Biochemist: What is the target, and where does the binder sit?

Structural biologist: It is propanediol dehydratase from Lactobacillales, possibly a single domain. The site combines hydrophobic side chains on strands and loops with exposed backbone. Every structure here is a computed model, and every binding outcome is a prediction rather than a measurement.

Biochemist: The target sequence is MVSRPTIYITKMTPQTELSHLLYGMEEEEIPGELKENQQLDLIAAAYEQALKSPLEVGIAVNEKQAVLHFKSLPEKEPLFVVDNNEESMMTLGKNAARLVKGIPFKLDV

Our 73-residue minibinder, which receives all the mutations, starts as NEEEIKELLKLLEEIYEEFKKSNGGNGELRKEFRILQVRLAQFKKKSKKGEATSKDFEDLVDEAKNILDKAKQ

In silico complex, binder last:
Amino acid sequence: MVSRPTIYITKMTPQTELSHLLYGMEEEEIPGELKENQQLDLIAAAYEQALKSPLEVGIAVNEKQAVLHFKSLPEKEPLFVVDNNEESMMTLGKNAARLVKGIPFKLDV
Amino acid sequence: NEEEIKELLKLLEEIYEEFKKSNGGNGELRKEFRILQVRLAQFKKKSKKGEATSKDFEDLVDEAKNILDKAKQ
């Protein structure tokens, strides 16, 4: 009856590629769900999704960048901002799931 | 700097290993760990911009060790 809670994701444009982001989340076993968003600003969109998601993690993606946000952070200080390329999106998806699960992030040094 | 990030990441892995062993992380301690991870990510961003301080690092190490001690109890 009640579907499992998900990370909320917004595409800012229809052309935005999400496959690697979704793969990263799937590999870490936390589902993401596309949700519409009225925000025009990438960071604001991610933050709104973090506020709405039962998992408190929100992601907004355009053709150049992705933003991962977390409910407890100040709106103007998103957790991650990455380029929209295959490797960075995969890692972002994994880290979104890892944030939810409370396990260590995969971070470059 | 890079060595500081590596030290913090190692501490977080140690905390996670303790969570796997005994208590699976109680709800409060898991919340503390999530906050610590978020702060580490923010510290990494500040460090890359040259804005991180020694105090930022020391505060994170102290909190990580505190959580690690609690996880071992």

Would you expect p.Lys31Gln to destabilise the complex?

Structural biologist: No, predicted stability stays about the same. Neither side chain at this helix 2 position contacts the target consistently. The starting design remains the current lead.

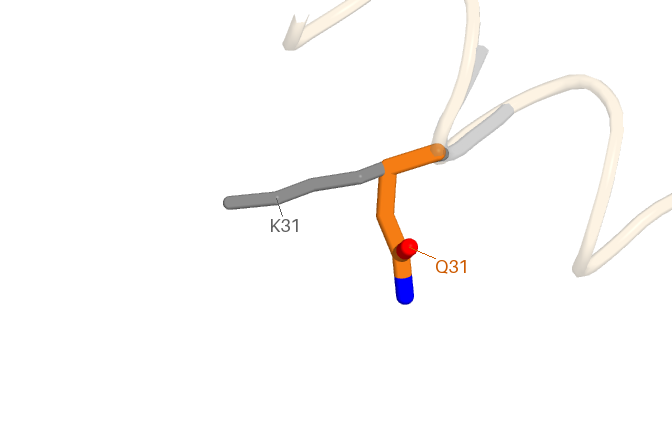
The p.Lys31Gln site, with the old side chain gray and the new orange; target residues, blue in close-ups, are too distant to appear. These views use one predicted model apiece and draw its polar contacts as dashes; the discussion ignores those that don't recur across predictions.

Biochemist: What is the effect of p.Phe33His with p.Leu40Tyr?

Structural biologist: Negative, by prediction. His33 hydrogen-bonds to the target's Gly102 backbone but loses phenylalanine's packing against Ile103 and Pro104. Tyr40 only grazes target Leu107, where leucine packs. Poorer hydrophobic contact may be responsible, although contacts also shift elsewhere.

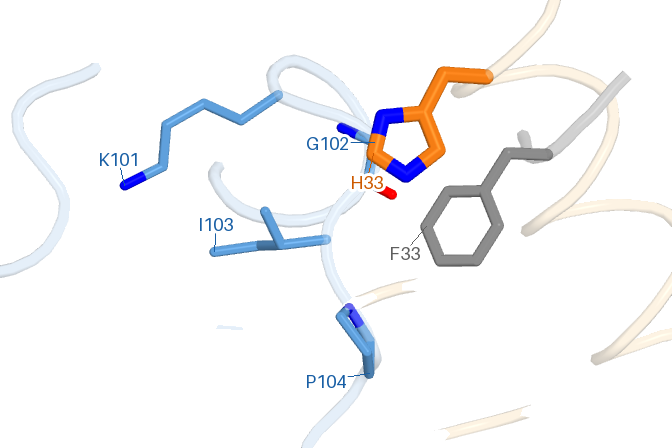
The p.Phe33His site beside target Gly102, Ile103 and Pro104.

Biochemist: Is combining p.Glu2Ala, p.Phe33Leu and p.Ala41Tyr bad news for binding?

Structural biologist: Yes, the prediction is worse. Originally, Glu2 meets target Val109, Phe33 covers the target's Pro104 loop, and Ala41 faces target Leu79 and Phe80. Tyrosine may crowd that spot, but this variant cannot be placed reliably, leaving the cause uncertain.

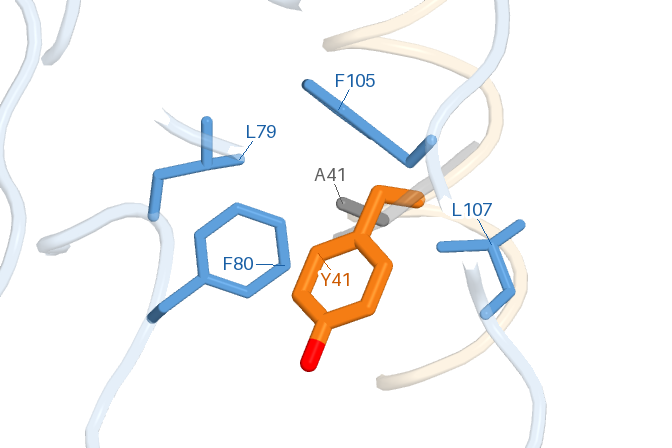
The p.Ala41Tyr site among target Leu79, Phe80, Phe105 and Leu107.

Biochemist: Could p.Leu9Phe, p.Leu40Phe and p.Lys45His together weaken the interaction?

Structural biologist: Yes, weaker binding is expected. Both leucines lie near target Leu107, and Lys45 hydrogen-bonds to the backbone of target Pro78 and Leu79. Rings might fit poorly and histidine lacks lysine's reach, but no dependable pose emerges to check this.

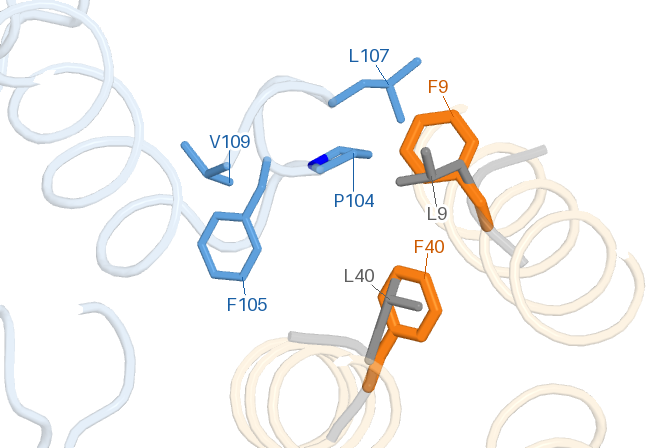
The p.Leu9Phe and p.Leu40Phe sites near target Leu107 and Val109.

Biochemist: Would a variant with p.Glu13Lys, p.Arg34Gln and p.Lys45Arg destabilise the complex?

Structural biologist: No, modelled stability is similar. Gln34 trades packing against target Phe70 for packing and a backbone hydrogen bond at target Leu99. Arg45 keeps the bond to target Pro78 but not Leu79, and position 13 makes no lasting contact either way. Gains and losses may cancel.

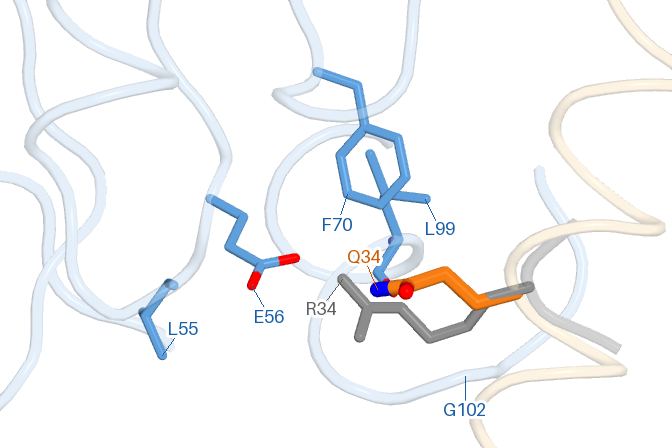
The p.Arg34Gln site near target Phe70 and Leu99.

Biochemist: What does p.Asn26Pro do to binding?

Structural biologist: The prediction is neutral. Neither residue in this binder loop steadily engages the target, so the starting design is still the current lead.

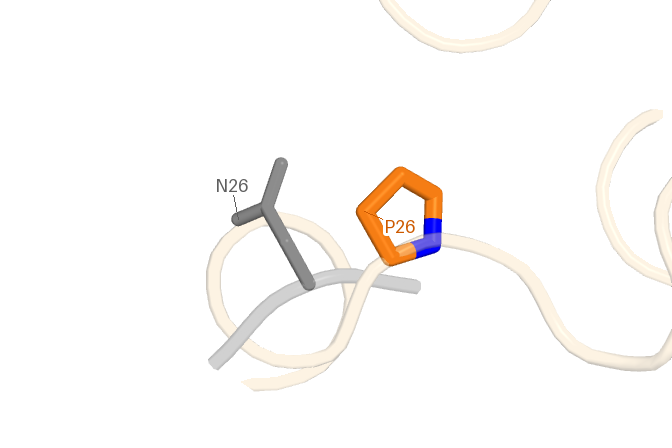
The p.Asn26Pro site, with no target residue close enough to draw.

Biochemist: Is p.Ala41Val bad news?

Structural biologist: No, it's good news for predicted binding. Valine keeps alanine's contacts with target Leu79 and Phe80 and also reaches Phe105 and Leu107. Its extra methyl groups apparently fill hydrophobic space between the target's strand and loop. This becomes the current lead.

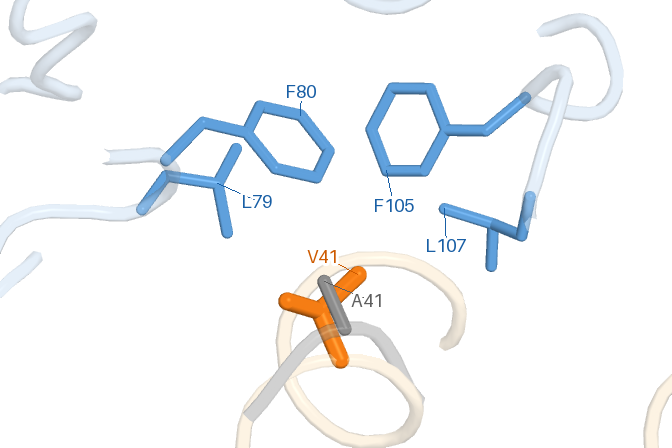
The p.Ala41Val site among target Leu79, Phe80, Phe105 and Leu107.

Biochemist: Could adding p.Leu12Val, p.Glu13Asp and p.Arg39His weaken the interaction?

Structural biologist: Unlikely; it is predicted to strengthen. On helix 1, Val12 settles against target Pro104, which leucine only brushes, while the shorter Asp13 withdraws from it. Position 39 has no stable contact, and binder Phe33 loses target Ile103. No mutation can be credited alone, and all three join the current lead.

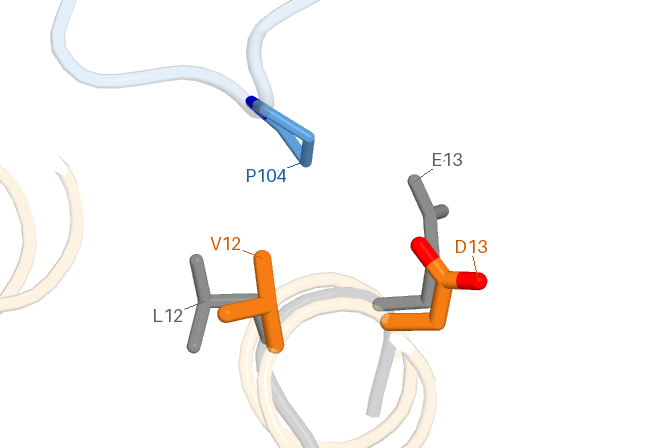
The p.Leu12Val and p.Glu13Asp sites beside target Pro104.

Biochemist: Would you expect p.Gln37Lys with p.Leu40Met to destabilise the complex?

Structural biologist: Yes, severely, the prediction says. Gln37 hydrogen-bonds to the backbone of target Ile103 and Phe105, while Leu40 now only skims target Leu107. Burying lysine's charge could be costly, but the variant has no trustworthy placement to show this.

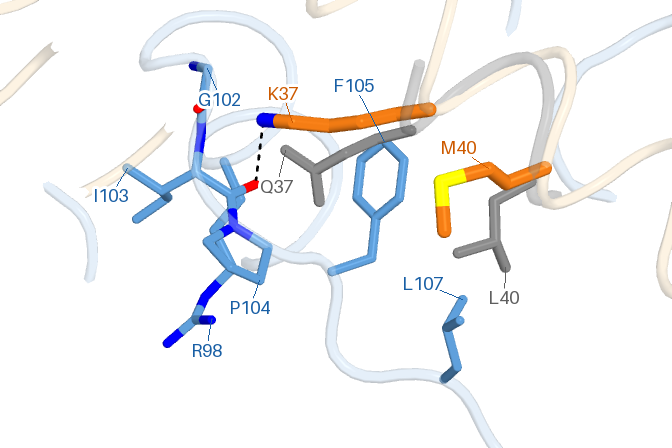
The p.Gln37Lys and p.Leu40Met sites near target Ile103, Phe105 and Leu107.

Biochemist: What is the effect of p.Phe33Trp?

Structural biologist: Negative, and the predicted loss is large. Both rings rest against target Gly102 and Pro104, so the contacts don't explain it. Perhaps the larger indole fits this loop awkwardly.

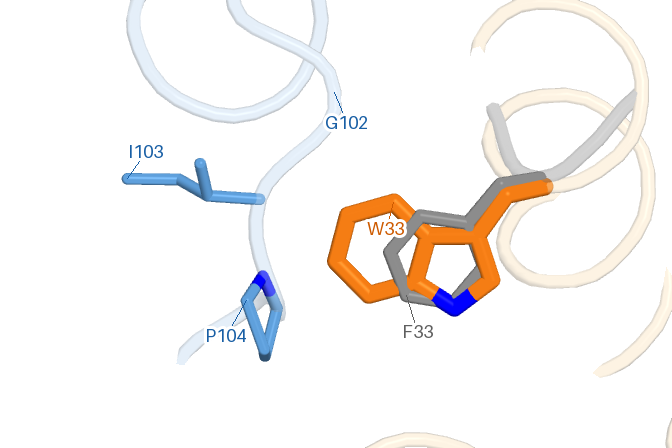
The p.Phe33Trp site beside target Gly102, Ile103 and Pro104.

Biochemist: Is p.Arg34Phe bad news for binding?

Structural biologist: Yes, computed binding is far worse. In the current lead, Arg34 lies against target Phe70 and Gly102 and hydrogen-bonds to the target's Leu99 backbone. Phenylalanine touches Phe70 and Leu99 but cannot make that bond. The tolerated glutamine does, suggesting this position suits a polar donor.

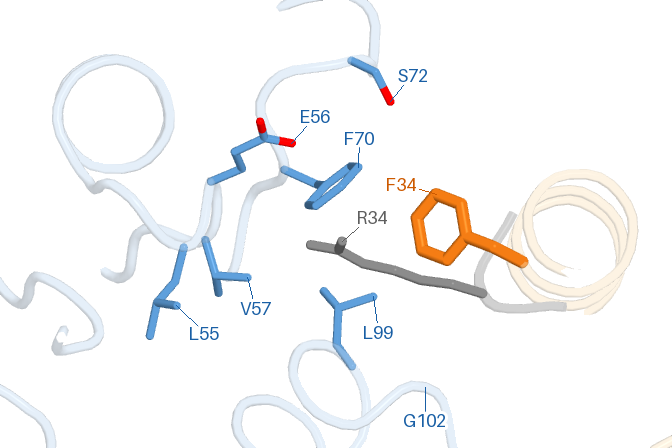
The p.Arg34Phe site near target Phe70, Leu99 and Gly102.

Biochemist: Could p.Val38Ala with p.Gln42Leu weaken the interaction?

Structural biologist: Unlikely; stronger binding is expected. Ala38 keeps target Phe70 and Leu73 but releases Leu79. Leu42 packs against target Leu73 and Glu77, which glutamine hardly reaches. Binder Arg30 gains a backbone hydrogen bond to target Gly102, and Phe33 regains target Ile103, although Glu2 loosens from target Val109. The pair may seat helix 2 better, and both enter the current lead.

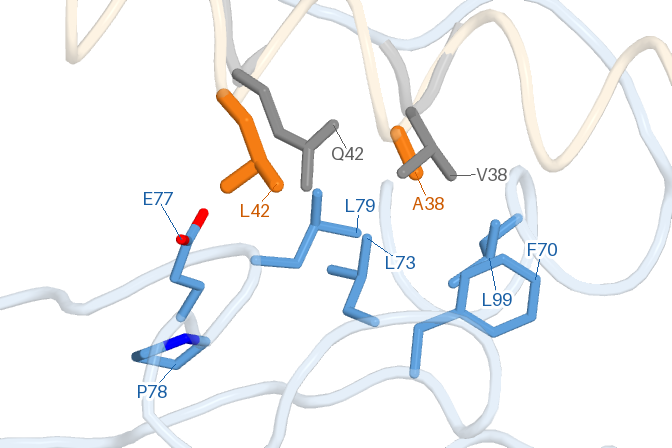
The p.Val38Ala and p.Gln42Leu sites near target Phe70, Leu73 and Glu77.

Biochemist: Would p.Gln37Ser destabilise the complex?

Structural biologist: No, predicted stability hardly changes. Serine still touches target Phe105 but loses glutamine's backbone hydrogen bonds and its contact with target Pro104. Those interactions appear dispensable in this background, though the current lead keeps Gln37.

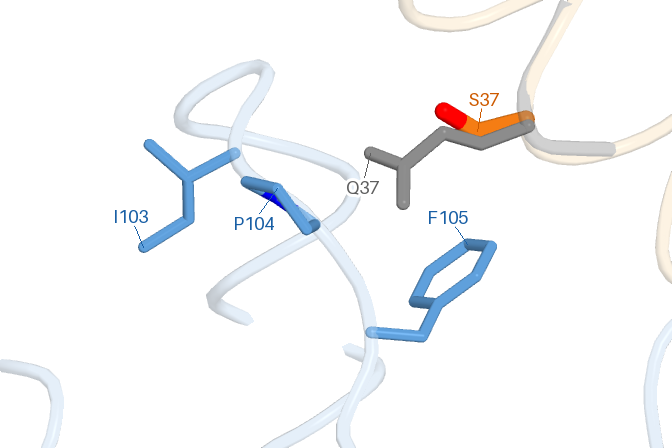
The p.Gln37Ser site beside target Ile103, Pro104 and Phe105.

Biochemist: What is the verdict on p.Ser22Lys with p.Lys31Gln?

Structural biologist: Neutral, as modelled. Position 22 stays out of the interface. Gln31 now hydrogen-bonds to target Glu56, but that may merely replace bonds to water. Neither is kept.

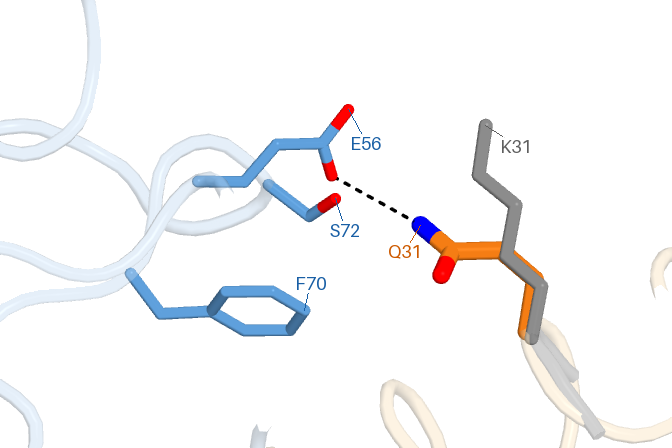
The p.Lys31Gln site near target Glu56, Phe70 and Ser72.

Biochemist: Is p.Lys6Arg bad news?

Structural biologist: No, it is predicted to be neither good nor bad. Both long, positive side chains reach from helix 1 to target Val109, so they seem interchangeable. Lysine stays.

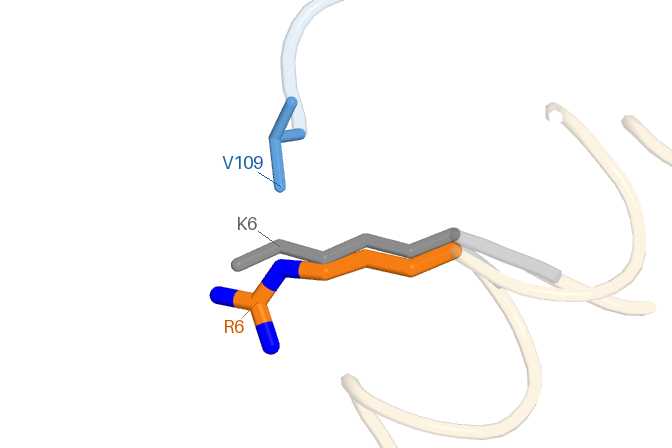
The p.Lys6Arg site beside target Val109.

Biochemist: Could p.Gly27Pro weaken the interaction?

Structural biologist: Unlikely; expected binding is similar. Neither residue holds a target contact, and proline is often tolerated at the start of a helix, as here in helix 2. Glycine stays.

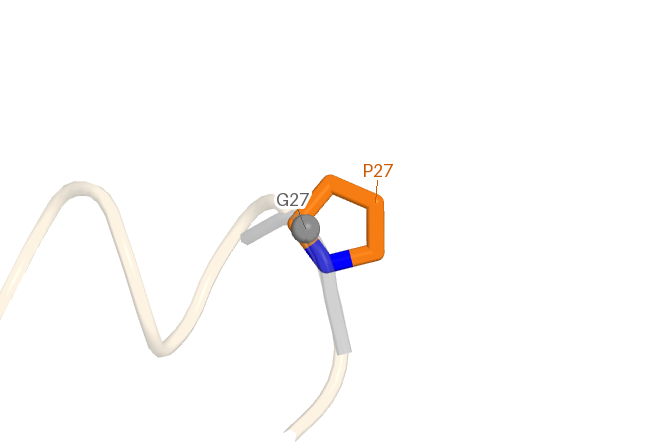
The p.Gly27Pro site, with no target residue close enough to draw.

Biochemist: Would p.Tyr16Ala, p.Gln37Ala and p.Ser47Val together destabilise the complex?

Structural biologist: Yes, predicted stability falls sharply. Ala16 keeps target Pro104 but loses Ile103, Ala37 retains only packing against target Phe105, and position 47 remains unengaged. Since serine at 37 sheds the same hydrogen bonds harmlessly, I suspect the missing tyrosine ring, alone or in combination.

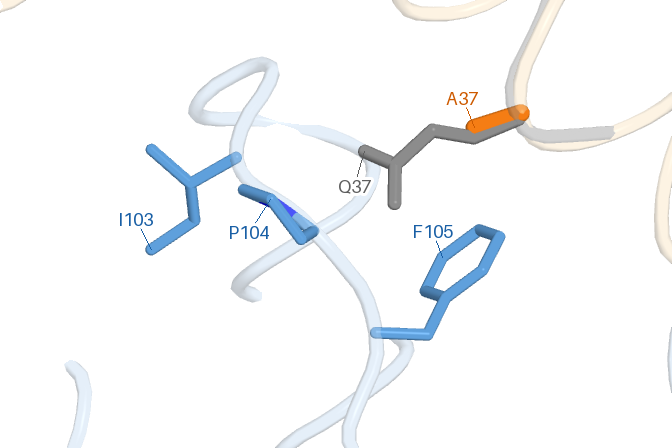
The p.Gln37Ala site beside target Ile103, Pro104 and Phe105.

Biochemist: What is the combined effect of p.Glu2Arg, p.Leu40Met and p.Val41Phe?

Structural biologist: Negative, by a wide predicted margin. Phe41 keeps target Leu79, Phe80 and Leu107 but loses Phe105, and binder Lys45 loses its bond to target Leu79. Arg2 gives up a faint contact with target Val109, while Met40, like leucine, grazes target Leu107. The ring may be too bulky, though its effect isn't isolated.

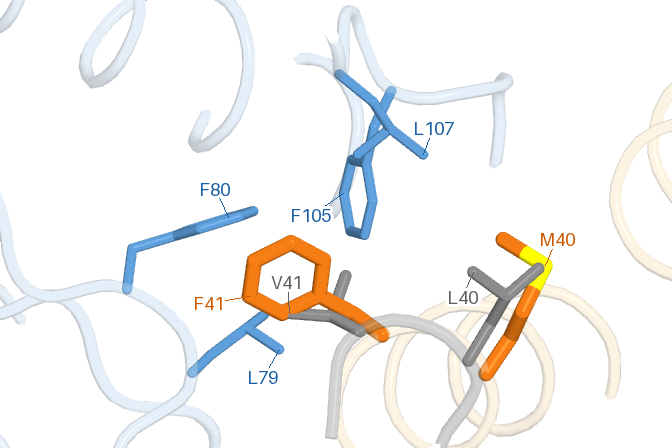
The p.Val41Phe and p.Leu40Met sites near target Leu79, Phe80, Phe105 and Leu107.

Biochemist: Which design is best overall?

Structural biologist: The one carrying p.Leu12Val, p.Glu13Asp, p.Val38Ala, p.Arg39His, p.Ala41Val and p.Gln42Leu. It is predicted to bind far better than the start, with a confidently modelled interface. Its sequence is NEEEIKELLKLVDEIYEEFKKSNGGNGELRKEFRILQAHLVLFKKKSKKGEATSKDFEDLVDEAKNILDKAKQ

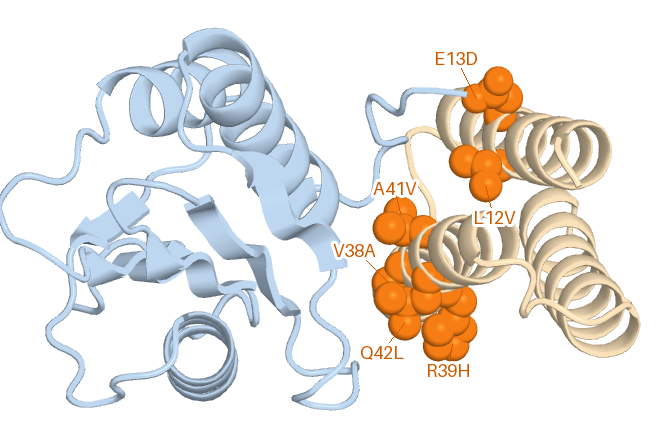
The final complex, with the target pale blue, the binder pale orange and side chains differing from the start as orange spheres.

Biochemist: What does this target want from a binder?

Structural biologist: The predictions favor closely fitted hydrophobic residues along helix 2: valine at 41 against target Leu79, Phe80, Phe105 and Leu107, and alanine at 38 paired with leucine at 42 around target Leu73. Binder Phe33, Tyr16 and Val12 cover the target's Pro104 loop. Binder Arg30, Arg34, Gln37, Lys44 and Lys45 supply hydrogen bonds to target backbone, although serine also serves at 37.

They disfavor tryptophan at 33 and phenylalanine at 34. Less certainly, because these come in combinations, they argue against histidine or leucine at 33, aromatic rings at 40 or 41, lysine at 37 and alanine at 16.